Designing a minibinder for a Muriicola acyl-CoA thioesterase

The target is an acyl-CoA thioesterase from Muriicola.

Target sequence: MRFEMIKQVEQADLDELQHVNNVRYVQWIQDISRAHWESIAPEEIRKTAIWVVRQHLIQYRNAAKLGDTLRMQTYIKKSEGAISTRVVEMEDLSSGKPIVRSETEWCLLDSHTYRPMRISEEIRAVFIPKTET

Starting binder sequence: FGVLEMKIKFKPVIINGKIYHIEVPVKIRLASPNKVLAKFAFIITKDGRERTMYAPFTLPISKSTSDEEIKERVKKEIEKIGKAVIKYLKRNN

In silico complex, binder last:
């Protein structure tokens, strides 16, 4: 199941070329990732799970400009050991023009030791879409 | 000024013979003395299946801005974004 957010590009998001600042996209990648986790994870799991970014791989495909409305979507590509690999895709809502695609490695930490810990089956299940009839 | 709430219902949209219902629950709170934060989601229902697009935005206000004016300005912005959502749905269905 993909989680979606809409972001309206505002003046504060722009660089001197009147394009969205590349660092701003990193903030939005983290924003949608947090929002997705908070929307699907039970409170008990959220209290004990600490996620830190290990790596962002970001492809800047086209610039976004003032007044653009971006459709952002995210999903978990894979989970191995302590690492959950998350995809974020951003496109212009009206035209479908691709803006950004990213893959981010999120590392799960033990909330007591702050060391990497294996992603449990309970946590893996949080990301699996529920079947509805 | 605590929390303002409203729900925006769009007129049902027909795309290729399928009916799309769009509802937008909204919560608005003071973010600072001169701006509010509106948190909302476009909840799109087709054939009993639900799809959600989350959005927040901020809106500047002044001391004289009434609750009703805040709601109306937020509604207008959401309606503008909703037109883009409908266009997206038409293009992708």
């Amino acid at each position: 199941m993909r989680f979606e957010m809409i972001k309206q590009v505002e003046q504060a998001d722009l660089d001197e070329l009147q394009h969205v600042n590349n660092v701003r996209y990193v903030q939005w990648i983290q924003d949608i990732s947090r929002a997705h986790w908070e929307s699907i994870a039970p409170e008990e799991i959220r209290k004990t799970a600490i996620w830190v970014v290990r790596q962002h791989l970001i492809q800047y495909r086209n610039a976004a400009k003032l007044g653009d409305t971006l459709r952002m979507q995210t999903y978990i590509k894979k989970s191995e050991g302590a690492i959950s690999t998350r995809v974020v895709e951003m496109e212009d809502l009206s035209s479908g023009k691709p803006i950004v695609r990213s893959e981010t490695e999120w590392c799960l930490l033990d909330s007591h030791t702050y060391r990497p810990m294996r992603i449990s089956e309970e946590i893996r299940a949080v990301f699996i879409p529920k079947t509805e009839t | 000024f605590g929390v303002l709430e409203m729900k925006i219902k769009f007129k049902p949209v027909i795309i290729n013979g399928k009916i799309y219902h769009i509802e937008v629950p909204v919560k608005i709170r003071l973010a600072s003395p001169n701006k509010v934060l509106a948190k909302f989601a476009f909840i799109i229902t087709k054939d009993g299946r639900e799809r959600t697009m989350y959005a927040p935005f901020t809106l500047p206000i002044s001391k004289s801005t009434s609750d009703e004016e805040i709601k109306e300005r937020v509604k207008k912005e959401i309606e503008k974004i909703g037109k883009a959502v409908i266009k997206y749905l038409k293009r992708n269905n």

Every structure and every change in binding described here is a computed prediction, not a measurement.

How would Met53→Arg change the binder's engagement with the target? It is predicted to weaken it greatly relative to the starting design, our first reference. Met53 sits on the binder's fifth strand and packs against the target's Glu4 and Ile6. With arginine there, no reliable bound arrangement emerges, so we have no new contacts to inspect. A charged group is plausibly a poor substitute for methionine beside the nonpolar Ile6.

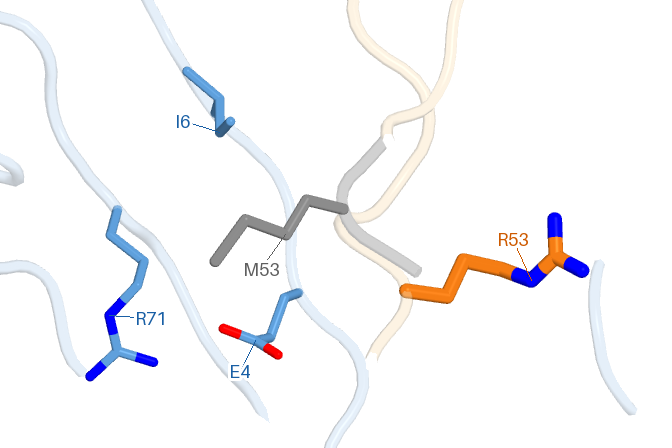
Met53→Arg laid onto the earlier design's pose near Glu4, Ile6 and Arg71, with the old side chain gray, the new one orange and target residues blue. Only one of the repeated predictions is pictured each time, with dashes for its possible hydrogen bonds; the text counts only contacts that most of the models share.

Does Pro56→Asp, on the same strand, raise, lower or preserve binding? It raises predicted binding by a large margin, and this variant becomes the reference. Proline only grazes the target's Met5 and Ile6, and aspartate only grazes its Lys7, so the contacts do not explain the gain. Proline lacks a backbone NH and suits strands poorly, so its removal may help, as might a negative charge near Lys7.

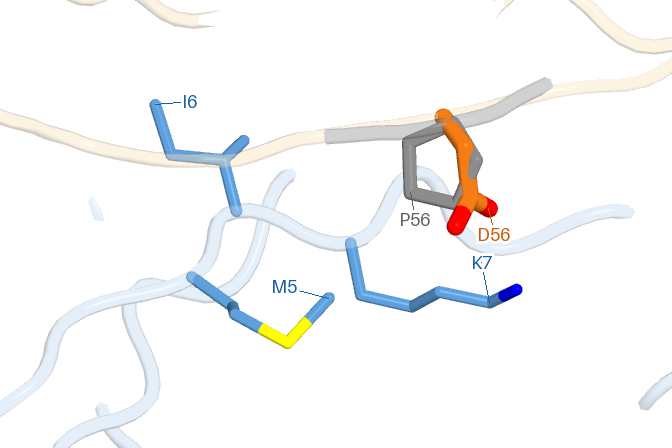
Pro56→Asp beside the target's Met5, Ile6 and Lys7.

With Met53→His, would you call the result a stronger or weaker binder? Much weaker, the prediction says. Methionine's packing on the target's Glu4 and Ile6 gives way to a complex too uncertain to interpret. A rigid, polar ring may be unable to fit where the flexible methionine lies.

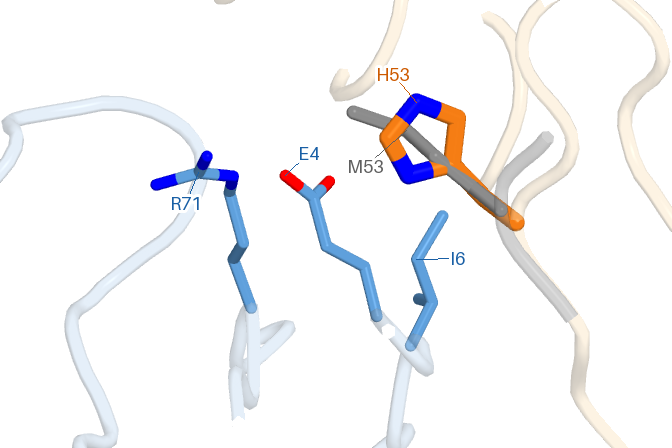
Met53→His with the target's Glu4, Ile6 and Arg71.

What would Phe57→His do to engagement? It leaves predicted engagement about the same, and the reference stays. Either ring, further along the fifth strand, just brushes the target's Glu10. Elsewhere, the binder's Met53 picks up packing on Arg71 and its Ile81 on Ile6, without evident benefit.

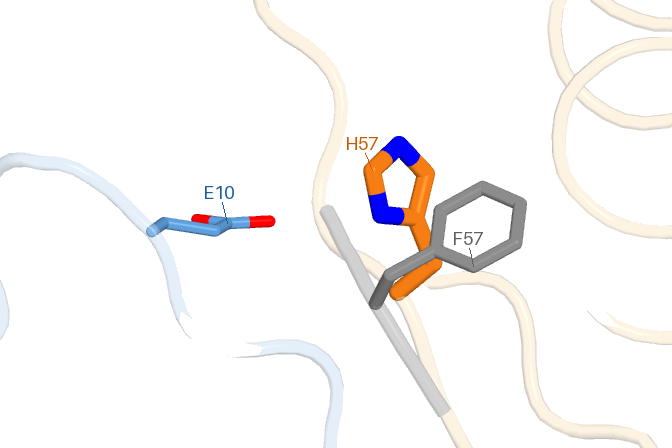
Phe57→His near the target's Glu10.

Is binding raised, lowered or preserved by Ala84→Leu, on the binder's helix? It is predicted to rise, and we carry leucine forward alongside Asp56 in the new reference. Alanine scarcely reaches the target's Leu93, whereas leucine packs against both Leu93 and Thr69. The binder's Ile81 also packs on Ile6 in this variant. The larger nonpolar side chain probably fills space that alanine leaves empty.

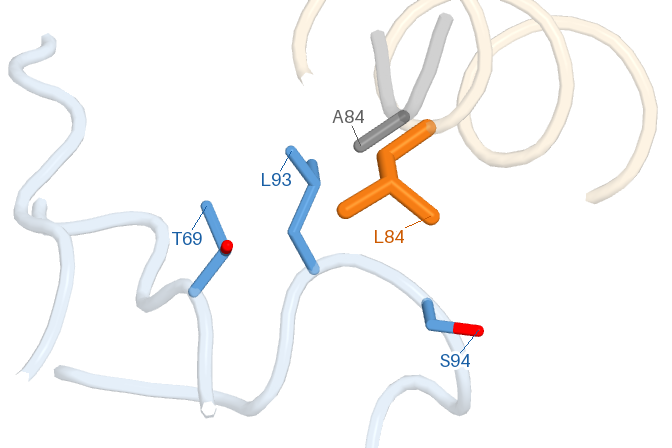
Ala84→Leu with the target's Thr69, Leu93 and Ser94.

Would Met53→Gln make a stronger or weaker binder? A far weaker one, by prediction. Glutamine keeps methionine's packing on the target's Glu4 and Ile6 and adds a hydrogen bond to Glu4. The helix also gains contacts with the target's Arg71, Leu93 and Ser94. Since glutamine is close to methionine in size, the likely problem is polarity: the new bond may not repay the cost of taking an amide out of water.

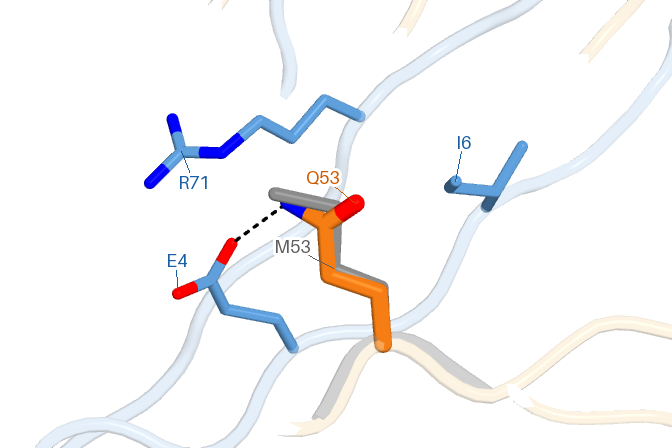
Met53→Gln with the target's Glu4, Ile6 and Arg71.

How would Ala55→Glu, also on the fifth strand, alter engagement? Predicted engagement falls sharply. Alanine packs on the target's Ile6; glutamate does too, while also packing against Gln8 and hydrogen-bonding to it. Although other contacts appear, the binder's Ile81 loses Ile6 and its Leu84 loses Leu93. A longer, charged side chain here seems to disturb the nonpolar packing nearby.

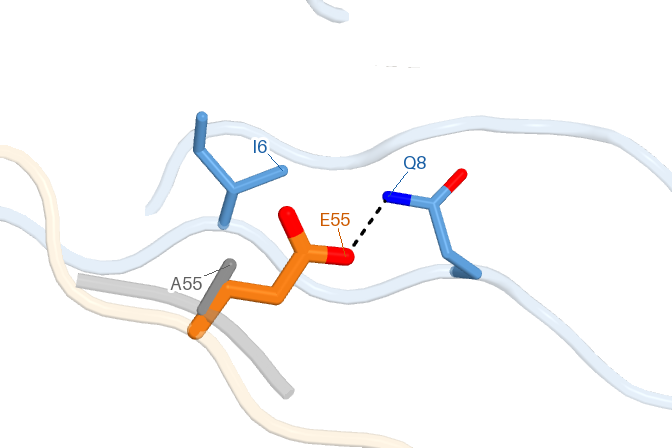
Ala55→Glu beside the target's Ile6 and Gln8.

Does Val85→Phe, in the helix, raise, lower or preserve binding? It lowers predicted binding substantially. Valine lies just at the edge of the target's Ile6 and Leu93, while phenylalanine packs on Leu93. The binder's Met53 and Arg91 gain contacts too, so the contacts alone do not account for the loss. Perhaps the ring crowds the binder's own fold.

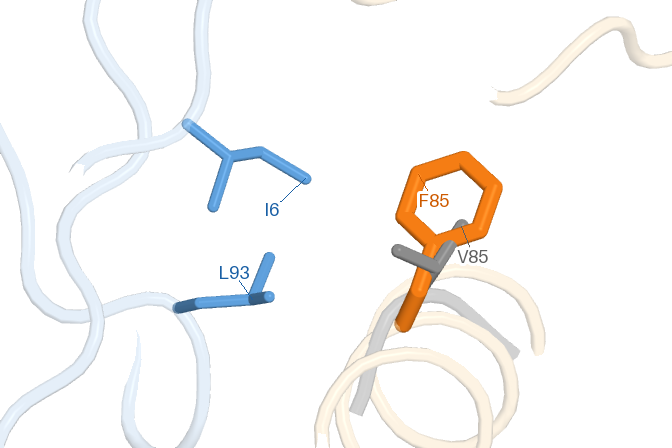
Val85→Phe with the target's Ile6 and Leu93.

If we make Ile81→Ser, is the binder stronger or weaker? Weaker, as modelled. Isoleucine reaches from the helix to the target's Ile6 and Gln8, but serine makes no lasting contact. The binder's Leu84 also comes away from Thr69 and Leu93, while its Tyr88 gains a hydrogen bond to Arg71. Serine is probably too short to cover this part of the target.

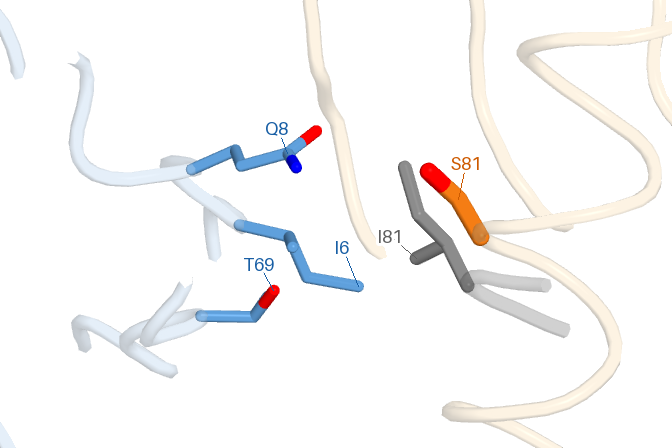
Ile81→Ser with the target's Ile6, Gln8 and Thr69.

How would Tyr88→Phe affect engagement? It is expected to leave engagement essentially unchanged, so tyrosine stays. Both rings pack from the helix onto the target's Arg71 and Leu93. That suggests the ring does the useful work and the hydroxyl is dispensable.

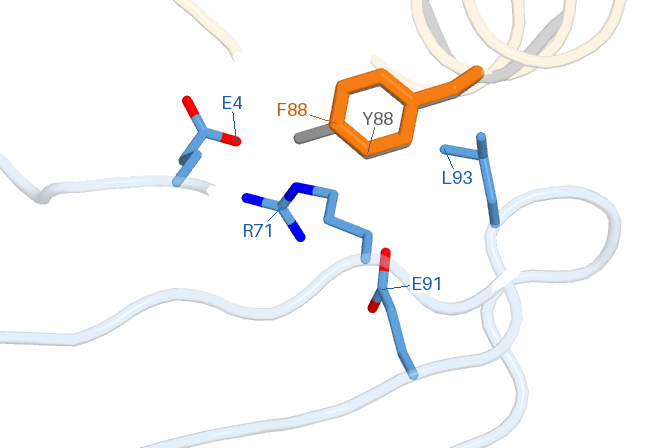
Tyr88→Phe among the target's Glu4, Arg71, Glu91 and Leu93.

Would Asp47→Asn raise, lower or preserve binding? It preserves predicted binding and is not carried forward. Neither side chain in this binder loop keeps hold of the target, so removing the charge plausibly matters little.

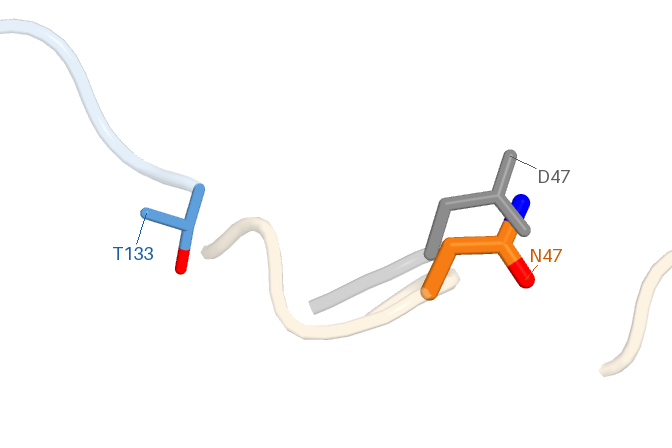
Asp47→Asn, with the target's Thr133 drawn.

What about Met53→His now that the reference contains Leu84: stronger or weaker? Far weaker again, in the prediction. This time we can see histidine packing on the target's Glu4 and Ile6, as methionine does, and hydrogen-bonding to Glu4. The binder's Asp56 forms a salt bridge with Lys7 and its Thr58 hydrogen-bonds to Glu10, but its Ile81 loses Ile6. Arginine, glutamine and histidine differ in shape yet all bring polar groups, which suggests that methionine's nonpolar character is what counts.

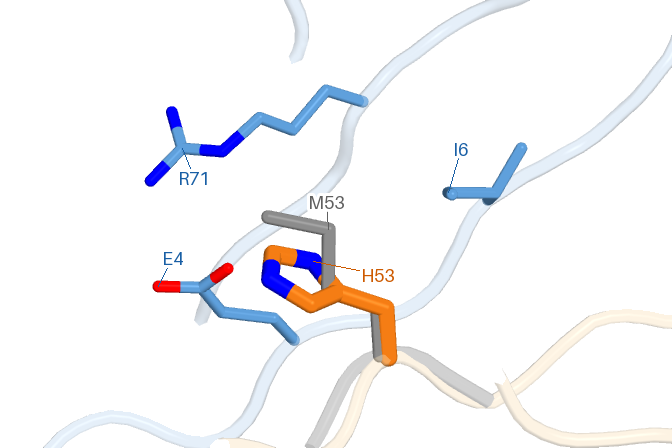
Met53→His in the Leu84 design, with the target's Glu4, Ile6 and Arg71.

How would Thr52→Lys change engagement? Hardly at all in the model, and the reference stands. Threonine and lysine alike make only glancing contact with the target's Glu4, and no salt bridge forms. Neighbouring side chains on a strand point opposite ways, so this one probably faces away from the surface that Met53 covers.

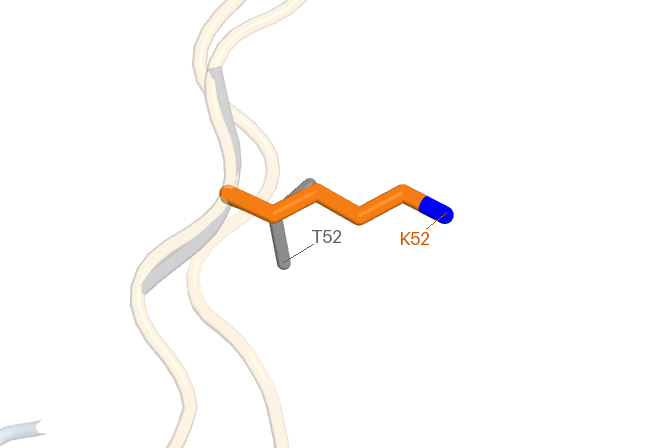
Thr52→Lys, with no target residue close enough to be drawn.

Is binding raised, lowered or preserved by Ile81→Leu? It is predicted to be preserved, and isoleucine stays. Leucine keeps the packing on the target's Ile6 but gives up Gln8. The binder's Leu84 loses Thr69 and Leu93, while its Tyr88 and Arg91 gain hydrogen bonds. The same Leu84 contacts disappear with serine at position 81, so their loss alone is unlikely to explain that result.

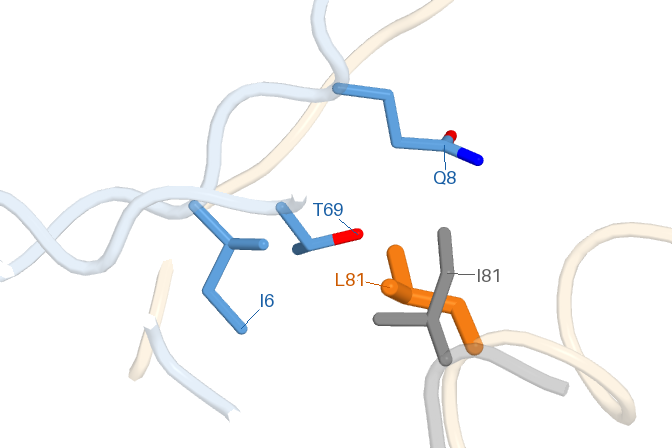
Ile81→Leu with the target's Ile6, Gln8 and Thr69.

Would you expect Phe57→Leu to give a stronger or weaker binder? Neither; it is computed to be comparable and is not kept. Phenylalanine skims the target's Gln8 and Glu10, and leucine skims only Gln8. Together with the histidine variant, this suggests a peripheral, tolerant position.

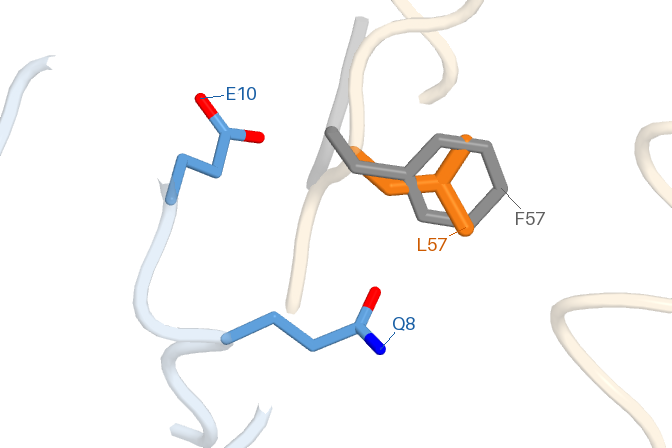
Phe57→Leu near the target's Gln8 and Glu10.

What does Leu84→Trp do to engagement? It weakens predicted engagement severely. Leucine packs on the target's Thr69 and Leu93, whereas tryptophan keeps Leu93 and trades Thr69 for Ser94. With alanine apparently too small and tryptophan too bulky, this site seems to suit a medium-sized nonpolar side chain.

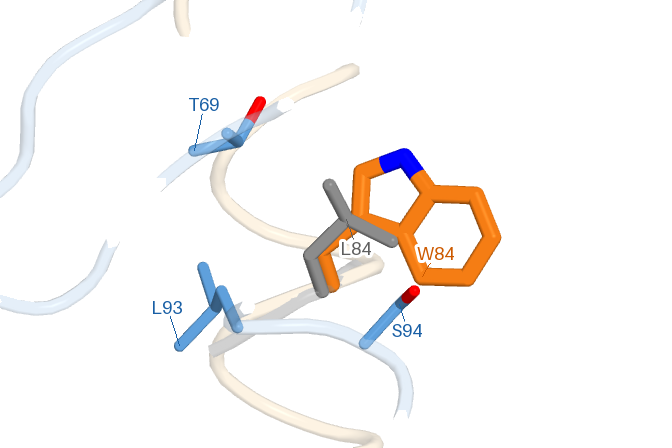
Leu84→Trp with the target's Thr69, Leu93 and Ser94.

Does Thr45→Val raise, lower or preserve binding? The prediction is that it preserves it, so the reference is unchanged. Neither residue, on the binder's fourth strand, has a steady contact with the target. The binder's Arg91 gains a hydrogen bond to the Leu93 backbone, but that bond turns up in both comparable and much weaker variants and tells us little.

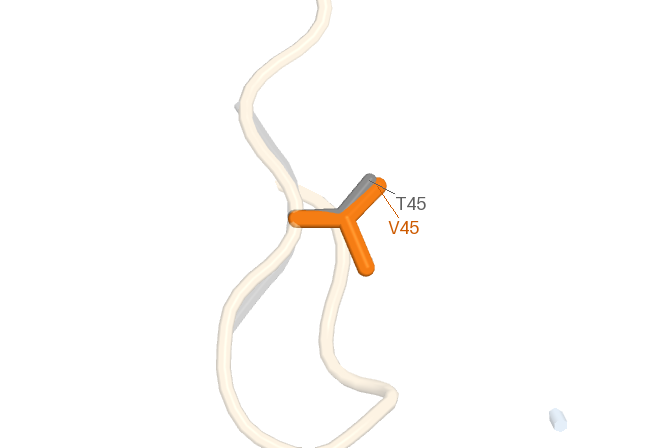
Thr45→Val, with no target residue near enough to be drawn.

If Ile81→Arg were made, would the binder be stronger or weaker? Neither; predicted binding is about the same, and isoleucine is retained. Arginine gives up the target's Ile6 but packs on Gln8 and hydrogen-bonds to it. The binder's Leu84 again loses Thr69 and Leu93, and its Tyr88 again bonds to Arg71. Since leucine and arginine are tolerated and serine is not, reaching Ile6 or Gln8 seems to matter more here than being nonpolar.

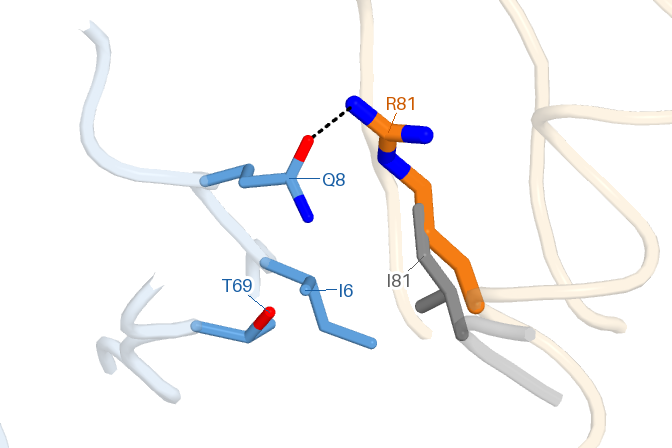
Ile81→Arg with the target's Ile6, Gln8 and Thr69.

The best design overall carries Pro56→Asp and Ala84→Leu. It is predicted to bind far better than the starting design, with a confidently modelled interface.

Final binder sequence: FGVLEMKIKFKPVIINGKIYHIEVPVKIRLASPNKVLAKFAFIITKDGRERTMYADFTLPISKSTSDEEIKERVKKEIEKIGKLVIKYLKRNN

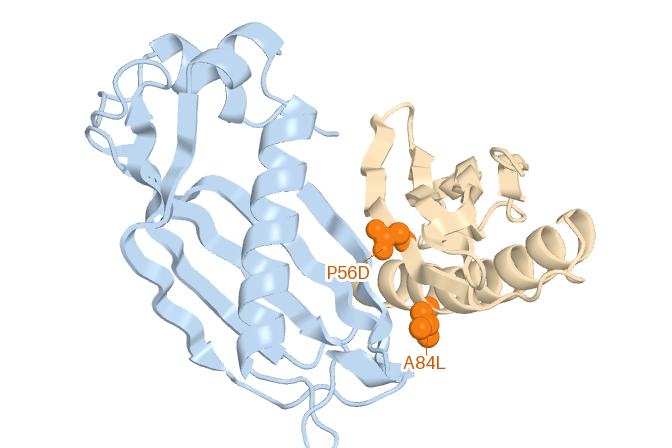
The whole final complex, with the target pale blue, the binder pale orange and the side chains that differ from the start as orange spheres.

So what does this target want from a binder? The predictions favor a strand laid along the target's own, with the binder's Tyr54 making backbone hydrogen bonds to Glu4 and Ile6 and packing on Phe3, and its Arg51 forming a salt bridge with Glu4. The target's Ile6 is covered by the binder's Phe42, Met53, Ala55 and Ile81. Here the predictions favor nonpolar methionine at 53, small alanine at 55, and a side chain at 81 long enough to reach Ile6 or Gln8. At 56 they strongly prefer aspartate to proline, for reasons the contacts leave open.

On the helix, they favor leucine at 84 against the target's Thr69 and Leu93, and either tyrosine or phenylalanine at 88 against Arg71 and Leu93. The binder's Lys87 and Arg91 hydrogen-bond to the target's loop at Ser94 and Ser95, though like Phe42, Arg51 and Tyr54 they are untested by substitution. Binder positions 45, 47, 52 and 57 tolerate the changes tried. The predictions disfavor polar or charged residues at 53, glutamate at 55, serine at 81 and bulky rings at 84 or 85, even when such a change brings a new hydrogen bond or new packing.